The binder covers a mostly helical surface of its target, an epimerase, where helices from near the start of the chain meet a loop and helix from near its end. The binder is a nanobody (VHH) with three binding loops, CDR1 to CDR3.

Target sequence: MQANPVSISLSSYGADFVRQRGQEQFLDLLAAAGVSRVELREELFASAPDAAALGRVIAALRLECLYSTPLELWTAQGVPDPLLVQKLEIARALGAVALKVSLGHFDEHCDVTALASLLPAQGPLLLVENDQTAQGGRIEPMLQFFQRVDPLGLRLGMTFDIGNWQWQGEPAPQAARQLGRWVRYVHCKAVQRRADGRLVAIPPQAADLQAWAALMAEFAPGVVRAVEYPLVGEDLLALTRAQVRHLSALGAAQELDHA

Starting nanobody: QVQLVESGGGLVQAGDSLRLSCAASGLTFDRYYMGWFRQAPGREREFVASISSTGITRYGTDSVKGRFAISRDNAKNTMYLQMNSLKPEDTAVYYCAAGSISKGPEKYEYWGQGTQVTVSS

In silico complex, binder last:
């Protein structure tokens, strides 16, 4: 029985720890744990990496690569951020299957044809994520964006972050029903409201996994799901393997031929 | 019982080369990060180089990078440090270290007794 692909976003091991050791130093752990994809985070590089060399190491370990940048796709002026092309080039040099950005300041005045002129016909897929911000974390702007770009046939999709909806009070099941057809990558985290009202990301409990499985029914079978919650402990390999088992079992799998 | 045994140290002249070896026993070698550290008298222990179980390397300083090359042979449970263009500043006791991939990168839990490298001018 085939299981769904699981990605690890490397901040899950602790941003300071990862930055100090280097993201590349975690690749052996991910490969040993049976992880399918590594999500590299731009903000966790202490110094600029040799992207092509890093990409070759990742490919040699038979890991898929995704590159994440804190770039907001739409500026307040209603145009795509001019650095988008540079970020796509970095993702290509890494051999990444996708570049992940946040939505930014999308509204009715944005010209989506300007975005089309920037996206190459081949190379990494652009994935737009709902973040925690008022401009990029609400259902309506995200839905309007995808409805407007859909007829253009772009190499474009959504990263659905299950936990981020809570920062803007958006119901994740409604978001999944309305946006699910564009979802190509899922960030998984549970969220806890602390006594002071602040929201923090936490590992899932059984009820969270059940809720996530229901959300997955709105997405394409076999969608890659990523750990984006703390993995802390004395045995990171065992912790990571456990998360791979839990997340890989959620939702319908894409059937694969073993011949 | 885990043991790490360094060898290959000695007295050489500036500009010479040496190859250090670290033979490991009592562990599943391909599940361990391996590293070289060094310590000169009166100084703190200094990171020299590390190599992951699958060959990903990291070097401590730019002066080491380009002159030293770390490698490993998993079939022989042995790690190496090739030291070229040696300088008097490289004089130190060199220690082999090992840490399980389960603990995360470069968290070393086993140490060898060290091998002396002395570089005369």
């Amino acid at each position: 029985m085939q299981a769904n692909p699981v990605s690890i976003s490397l901040s899950s091991y602790g941003a300071d720890f990862v930055r100090q050791r280097g993201q590349e130093q975690f690749l052996d752990l991910l490969a040993a744990a049976g992880v399918s994809r590594v999500e590299l985070r731009e903000e966790l590089f202490a110094s600029a990496p040799d992207a092509a060399a890093l990409g070759r190491v990742i490919a040699a370990l038979r890991l898929e690569c995704l590159y994440s940048t804190p770039l907001e796709l739409w500026t307040a002026q209603g145009v795509p951020d001019p650095l988008l092309v540079q970020k796509l080039e970095i993702a290509r040099a890494l051999g990444a299957v996708a570049l992940k950005v946040s939505l930014g300041h999308f509204d009715e005045h944005c010209d989506v044809t300007a975005l089309a002129s920037l996206l190459p016909a081949q190379g990494p897929l652009l994935l737009v994520e709902n973040d925690q911000t008022a401009q990029g974390g609400r259902i309506e702007p995200m839905l309007q964006f995808f409805q407007r770009v859909d007829p253009l046939g772009l190499r474009l999709g959504m990263t659905f972050d299950i936990g981020n909806w809570q920062w803007q009070g958006e119901p994740a099941p409604q978001a999944a029903r309305q946006l699910g057809r564009w979802v190509r990558y899922v960030h998984c985290k549970a969220v806890q409201r602390r006594a002071d009202g602040r929201l923090v990301a936490i590992p899932p409990q059984a009820a969270d996994l059940q809720a996530w499985a229901a959300l997955m029914a709105e997405f394409a079978p076999g969608v890659v799901r990523a750990v984006e919650y703390p993995l802390v402990g004395e045995d990171l390999l065992a912790l990571t393997r456990a998360q791979v088992r839990h997340l890989s079992a959620l939702g319908a799998a894409q059937e694969l031929d073993h011949a | 019982q885990v043991q790490l045994v360094e060898s290959g140290g000695g007295l050489v002249q500036a500009g010479d080369s040496l190859r250090l070896s670290c033979a490991a026993s009592g562990l599943t070698f391909d599940r361990y990060y391996m590293g070289w550290f060094r310590q000169a008298p009166g100084r703190e222990r200094e990171f020299v180089a590390s190599i992951s179980s699958t060959g990903i390397t990291r070097y401590g300083t730019d002066s080491v990078k380009g002159r030293f090359a770390i490698s490993r042979d998993n079939a022989k449970n042995t790690m190496y440090l090739q030291m070229n263009s040696l300088k008097p500043e490289d004089t130190a006791v060199y220690y082999c270290a090992a840490g399980s991939i389960s603990k995360g990168p470069e968290k070393y839990e086993y140490w060898g007794q060290g091998t002396q490298v002395t570089v005369s001018s």

Every structure and outcome here is computed, and none rests on a binding measurement. Residues are numbered sequentially along each chain, without an antibody scheme. Each step makes substitutions in the parent sequence, the best nanobody so far, which changes only where stated.

## Step 1: position 104

What does Gly104→Leu do in CDR3?

Prediction: It comes out far behind. Gly104 only grazes target Leu236, and the leucine variant finds no reliable binding position. The loop may need glycine's flexibility or small size in this setting.

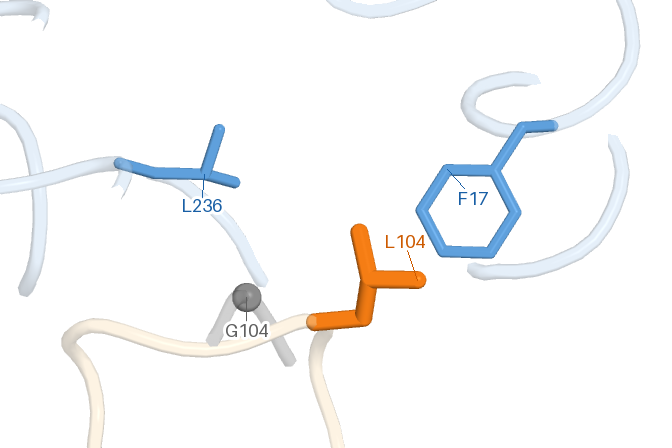
Gly104→Leu near target Phe17 and Leu236, with the old side chain gray, the new one orange and target residues blue. The close-ups each come from a single predicted structure, whose polar contacts are dashed; the description keeps to bonds found in a majority of the models.

## Step 2: positions 56 and 58

How do Ile56→Leu and Arg58→Ile fare together in CDR2?

Prediction: The pair brings a large loss. In the parent, Ile56 rests against target Glu24, Leu27 and Val57, while Arg58 brushes target Arg21 and Gln25. The variant's placement is uncertain, and either substitution could be responsible.

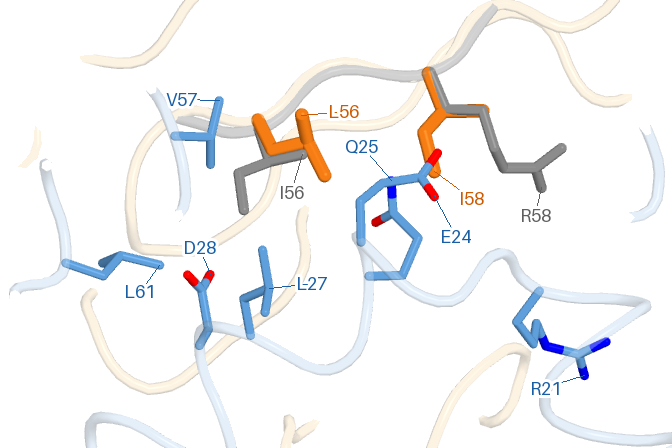
Ile56→Leu and Arg58→Ile, laid onto the parent's pose, near target Arg21, Glu24, Leu27 and Val57.

## Step 3: position 105

What follows from Pro105→Thr in CDR3?

Prediction: The complex is strongly destabilized. Pro105 lies against target Gln25 and Phe26, and its backbone hydrogen-bonds to target Arg21. Threonine yields no dependable model, perhaps because the loop loses proline's rigidity.

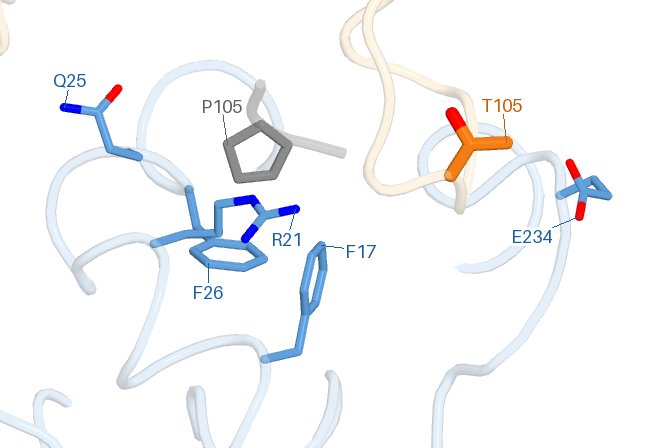
Pro105→Thr, laid onto the parent's pose, near target Arg21, Gln25 and Phe26.

## Step 4: positions 53 and 56

What is the effect of Ser53→Asp with Ile56→Val in CDR2?

Prediction: The variant falls far behind, with no clear placement. Ser53 hydrogen-bonds to target Asp28, which an aspartate would probably repel. Valine also offers less surface than Ile56 to target Leu27 and Val57. The two effects cannot be separated.

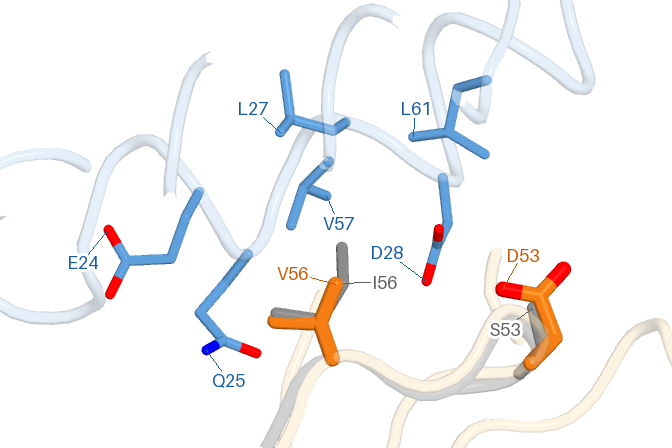
Ser53→Asp and Ile56→Val near target Leu27, Asp28 and Val57.

## Step 5: position 56

How does Ile56→Leu fare alone?

Prediction: It causes a large loss, enough by itself to account for step 2. No trustworthy arrangement emerges. Leucine matches isoleucine in size but branches farther from the backbone, so the fit against target Glu24, Leu27 and Val57 appears to depend on shape.

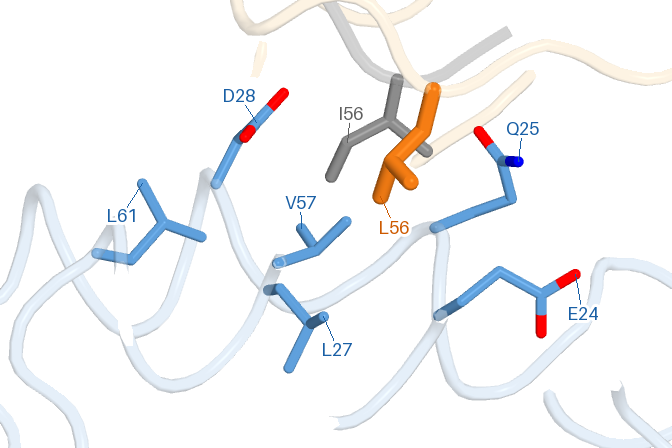
Ile56→Leu near target Glu24, Leu27 and Val57.

## Step 6: positions 33 and 104

What happens when Tyr33→Arg in CDR1 accompanies Gly104→Leu?

Prediction: The pair comes out ahead, and both enter the parent sequence. Tyr33 hydrogen-bonds to the backbone of target Gln25, whereas Arg33 forms a salt bridge with target Asp28. Leu104 settles against the hydrophobic target residues Phe17, Phe26 and Leu236.

Binder Ser102 and Lys103 gain hydrogen bonds to target Asp235 and the Glu234 backbone, respectively. Binder Ser52 and Thr54 each lose one to Asp28, and Pro105 loses its bond to Arg21. Since Gly104→Leu alone is a loss, Arg33 may anchor an arrangement that accommodates the leucine, though Arg33 is untested alone.

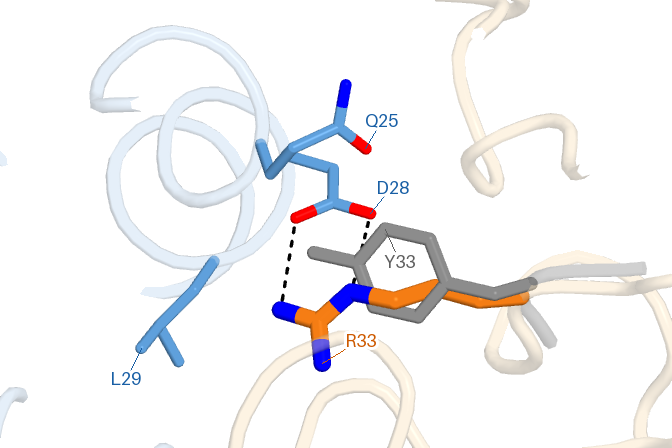
Tyr33→Arg near target Gln25, Asp28 and Leu29.

## Step 7: position 101

What does Ile101→Met do in CDR3?

Prediction: It strongly destabilizes the complex. Ile101 sits against target Leu237, and the methionine variant cannot be placed with confidence. A longer, more flexible side chain may support this contact poorly despite being hydrophobic.

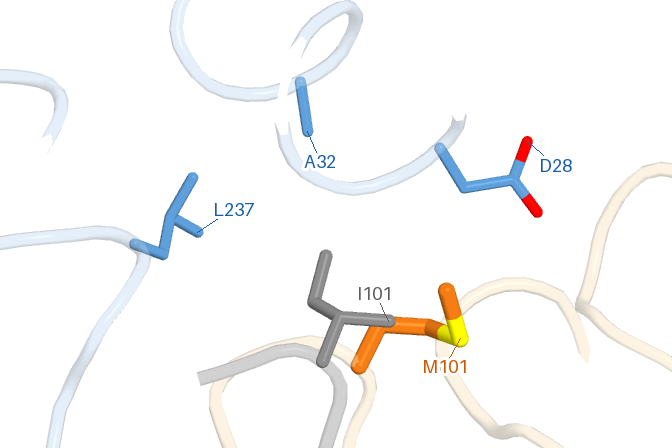
Ile101→Met near target Asp28, Ala32 and Leu237.

## Step 8: position 52

How does Ser52→Lys in CDR2 compare with the parent?

Prediction: It comes out far behind. Ser52 simply touches target Asp28, while Lys52 forms a salt bridge with it and hydrogen-bonds to the target Gln25 backbone. However, binder Arg33 loses its salt bridge, Ser53 its backbone hydrogen bond and Thr54 its packing, all with Asp28. The lysine seems to displace more than it adds.

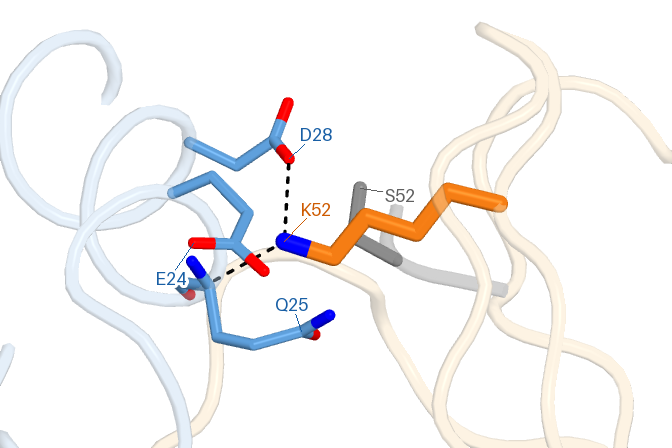
Ser52→Lys near target Glu24, Gln25 and Asp28.

## Step 9: position 101

What is the result of Ile101→Glu?

Prediction: A large loss follows, and the binding position becomes uncertain. Glutamate brings charge to a spot where isoleucine meets hydrophobic target Leu237. Together with step 7, this suggests a need for a compact, branched, nonpolar side chain.

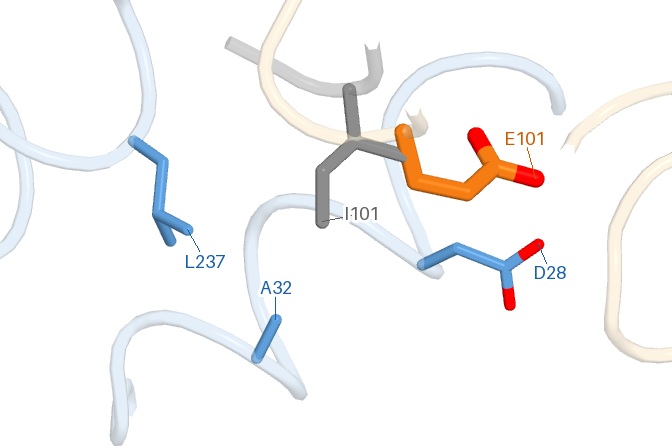
Ile101→Glu near target Asp28, Ala32 and Leu237.

## Step 10: position 106

What does Glu106→Asn do in CDR3?

Prediction: It yields a gain and joins the parent sequence. Glu106 touches target Arg21 and forms a salt bridge with it, whereas Asn106 lies against target Phe17. Binder Arg58 now packs against Arg21, and Pro105 regains its backbone hydrogen bond to that residue. The shorter, neutral side chain may let its neighbors fit better, outweighing the lost bridge.

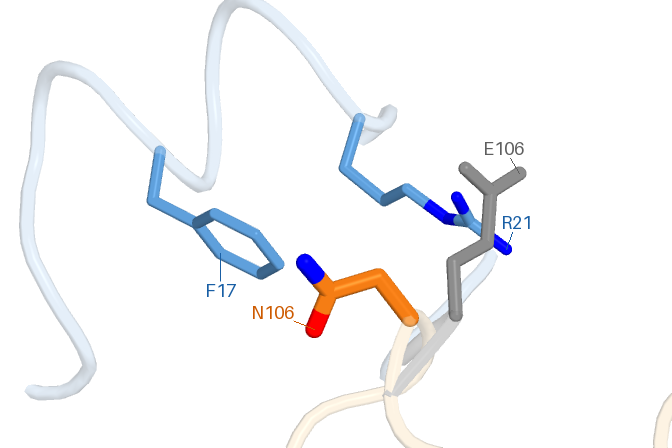
Glu106→Asn near target Phe17 and Arg21.

## Step 11: positions 54 and 102

How do Thr54→His in CDR2 and Ser102→Ile in CDR3 fare together?

Prediction: They strongly destabilize the complex, leaving no convincing model. Thr54 rests against target Asp28 and Leu61. Ser102 hydrogen-bonds to target Asp235 and makes a backbone-to-backbone hydrogen bond with target Leu236. Either bulkier replacement could be the obstacle.

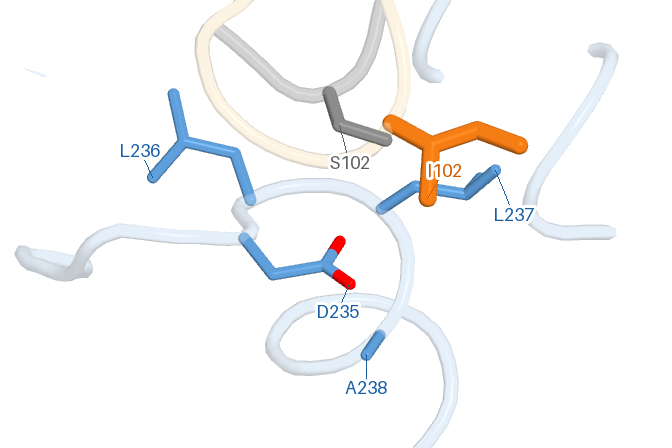
Ser102→Ile, laid onto the parent's pose, near target Asp235, Leu236 and Leu237.

## Step 12: positions 56 and 104

What follows from Ile56→Leu with Leu104→Asp?

Prediction: The pair lands far behind and has no reliable placement. Aspartate should suit target Phe17, Phe26 and Leu236 poorly compared with Leu104. However, Ile56→Leu alone causes a large loss in an earlier parent, so the aspartate's share is unknown.

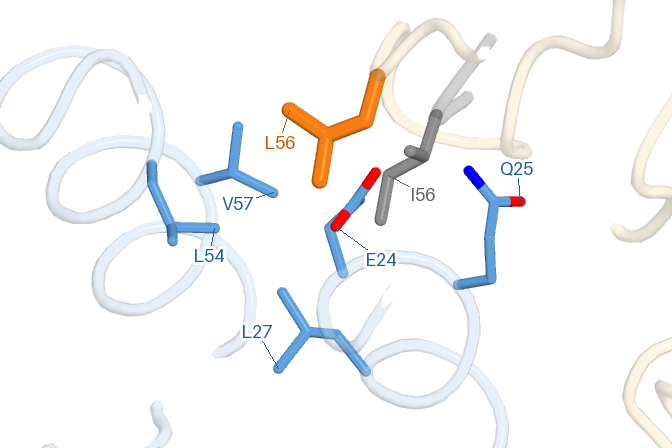
Ile56→Leu near target Glu24, Leu27 and Val57.

## Step 13: position 54

What is the effect of Thr54→Ile?

Prediction: It stabilizes the complex and is carried into the parent sequence. Ile54 keeps threonine's contacts with target Asp28 and Leu61 and also reaches target Leu27. It retains the branched shape while replacing a hydroxyl with hydrocarbon, which plausibly suits the two leucines.

Elsewhere, binder Asn106 gains contact with target Arg21. Binder Ser53 loses its backbone hydrogen bond to Asp28, and Ser102 its packing against Asp235.

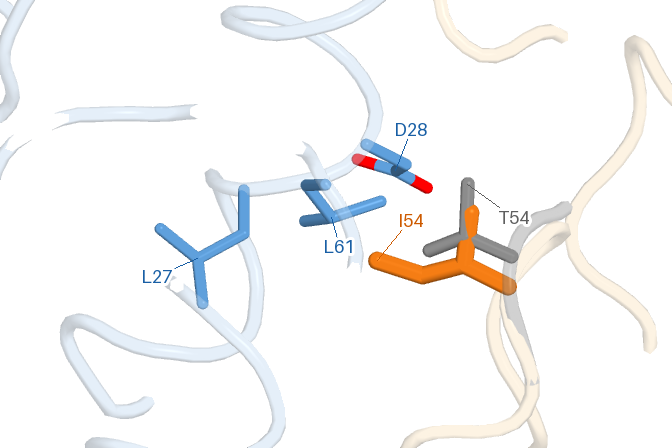
Thr54→Ile near target Leu27, Asp28 and Leu61.

## Step 14: position 102

How does Ser102→Ile fare alone?

Prediction: The loss is large, so this substitution could also explain step 11. Ser102 bonds backbone to backbone with target Leu236, while the variant has no well-defined position. Isoleucine has the same backbone groups, but its bulk may prevent such a close approach.

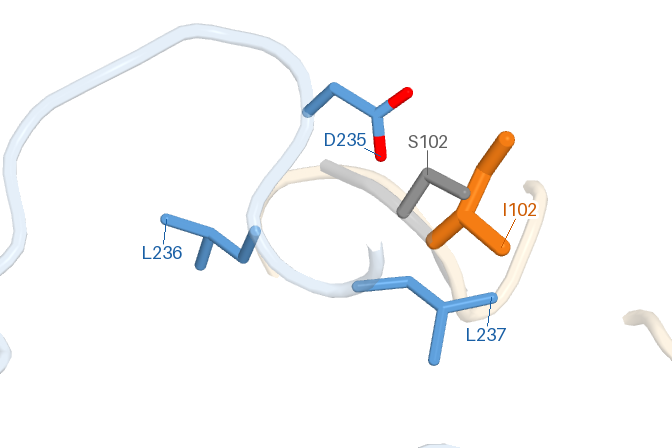
Ser102→Ile near target Asp235, Leu236 and Leu237.

## Step 15: position 50

What does Ser50→Lys do in CDR2?

Prediction: It comes out behind. Ser50 has no lasting contact with the target, whereas Lys50 reaches target Gln25. Binder Arg58 also trades its closeness to the like-charged target Arg21 for a salt bridge with target Glu24. These changes look favorable, so the contacts do not explain the loss.

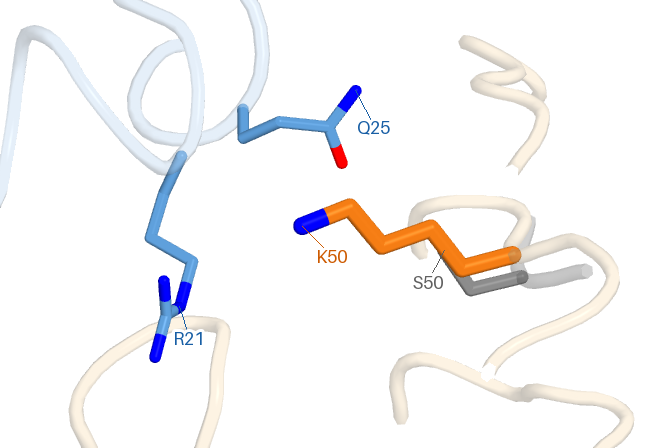
Ser50→Lys near target Arg21 and Gln25.

## Step 16: position 105

What is the result of Pro105→Leu?

Prediction: It produces a large loss. Leu105 keeps proline's contacts with target Phe17, Gln25 and Phe26, and adds packing and a backbone hydrogen bond with target Arg21. Yet binder Ile101 loses contact with target Asp28, and Asn106 with Arg21. Proline's ring may matter for shaping the surrounding loop.

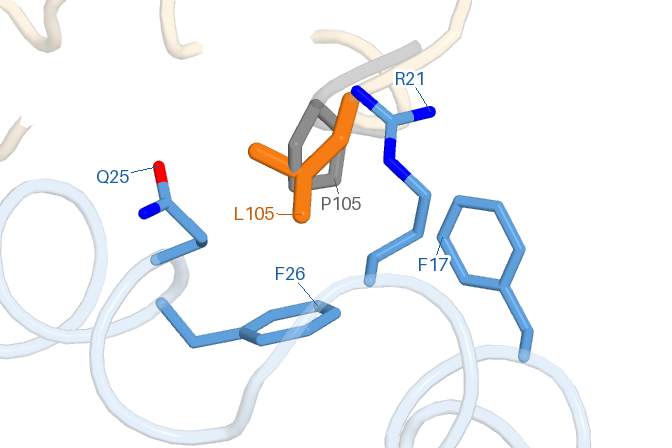
Pro105→Leu near target Phe17, Arg21, Gln25 and Phe26.

## Step 17: position 105

How does Pro105→Ser compare with the parent?

Prediction: The complex is strongly destabilized. Ser105 makes a backbone hydrogen bond to target Arg21 but gives up proline's packing against target Phe17, Gln25 and Phe26. Binder Arg33 loses its salt bridge with Asp28 and ends up near the like-charged Arg21, while Lys103 loses its hydrogen bond to target Glu234.

Small gains at binder Ser53 and Ser102 apparently do not compensate. Threonine, leucine and serine all fall behind here, which points to proline's rigid shape as the useful property.

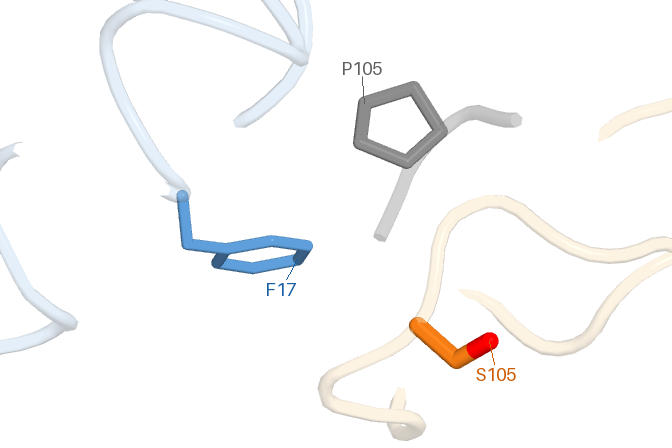
Pro105→Ser near target Phe17, with the parent laid onto the variant's pose.

## The best design

The best design combines Tyr33→Arg, Thr54→Ile, Gly104→Leu and Glu106→Asn. It comes out far ahead of the starting nanobody in the prediction, with a confidently modelled interface.

Final nanobody: QVQLVESGGGLVQAGDSLRLSCAASGLTFDRYRMGWFRQAPGREREFVASISSIGITRYGTDSVKGRFAISRDNAKNTMYLQMNSLKPEDTAVYYCAAGSISKLPNKYEYWGQGTQVTVSS

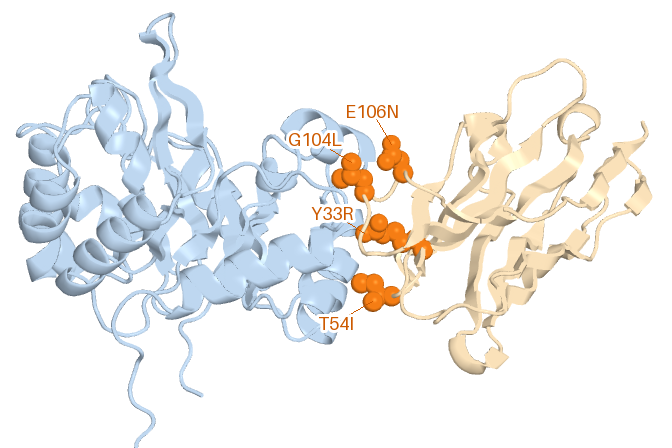
The final complex, with the target pale blue, the binder pale orange and side chains that differ from the start shown as orange spheres.

## What this target wants from a binder

The predictions favor hydrophobic packing on two patches. In CDR2, binder Ile54 and Ile56 together cover target Leu27, Val57 and Leu61. In CDR3, binder Leu104 and Pro105 cover target Phe17 and Phe26, with neutral Asn106 against target Phe17 and Arg21.

They also favor binder Arg33, in partnership with Leu104, forming a salt bridge to target Asp28, which binder Ile101 touches too. At the target's loop, a small Ser102 bonds to the Leu236 backbone, and binder Lys103 pairs with Glu234.

The predictions argue against leucine at binder position 56, methionine or glutamate at 101, isoleucine at 102, lysine at 50 or 52, and replacing Pro105. Across these steps, preserving side-chain shape and the neighbors' fit appears to count for more than adding a contact or a salt bridge.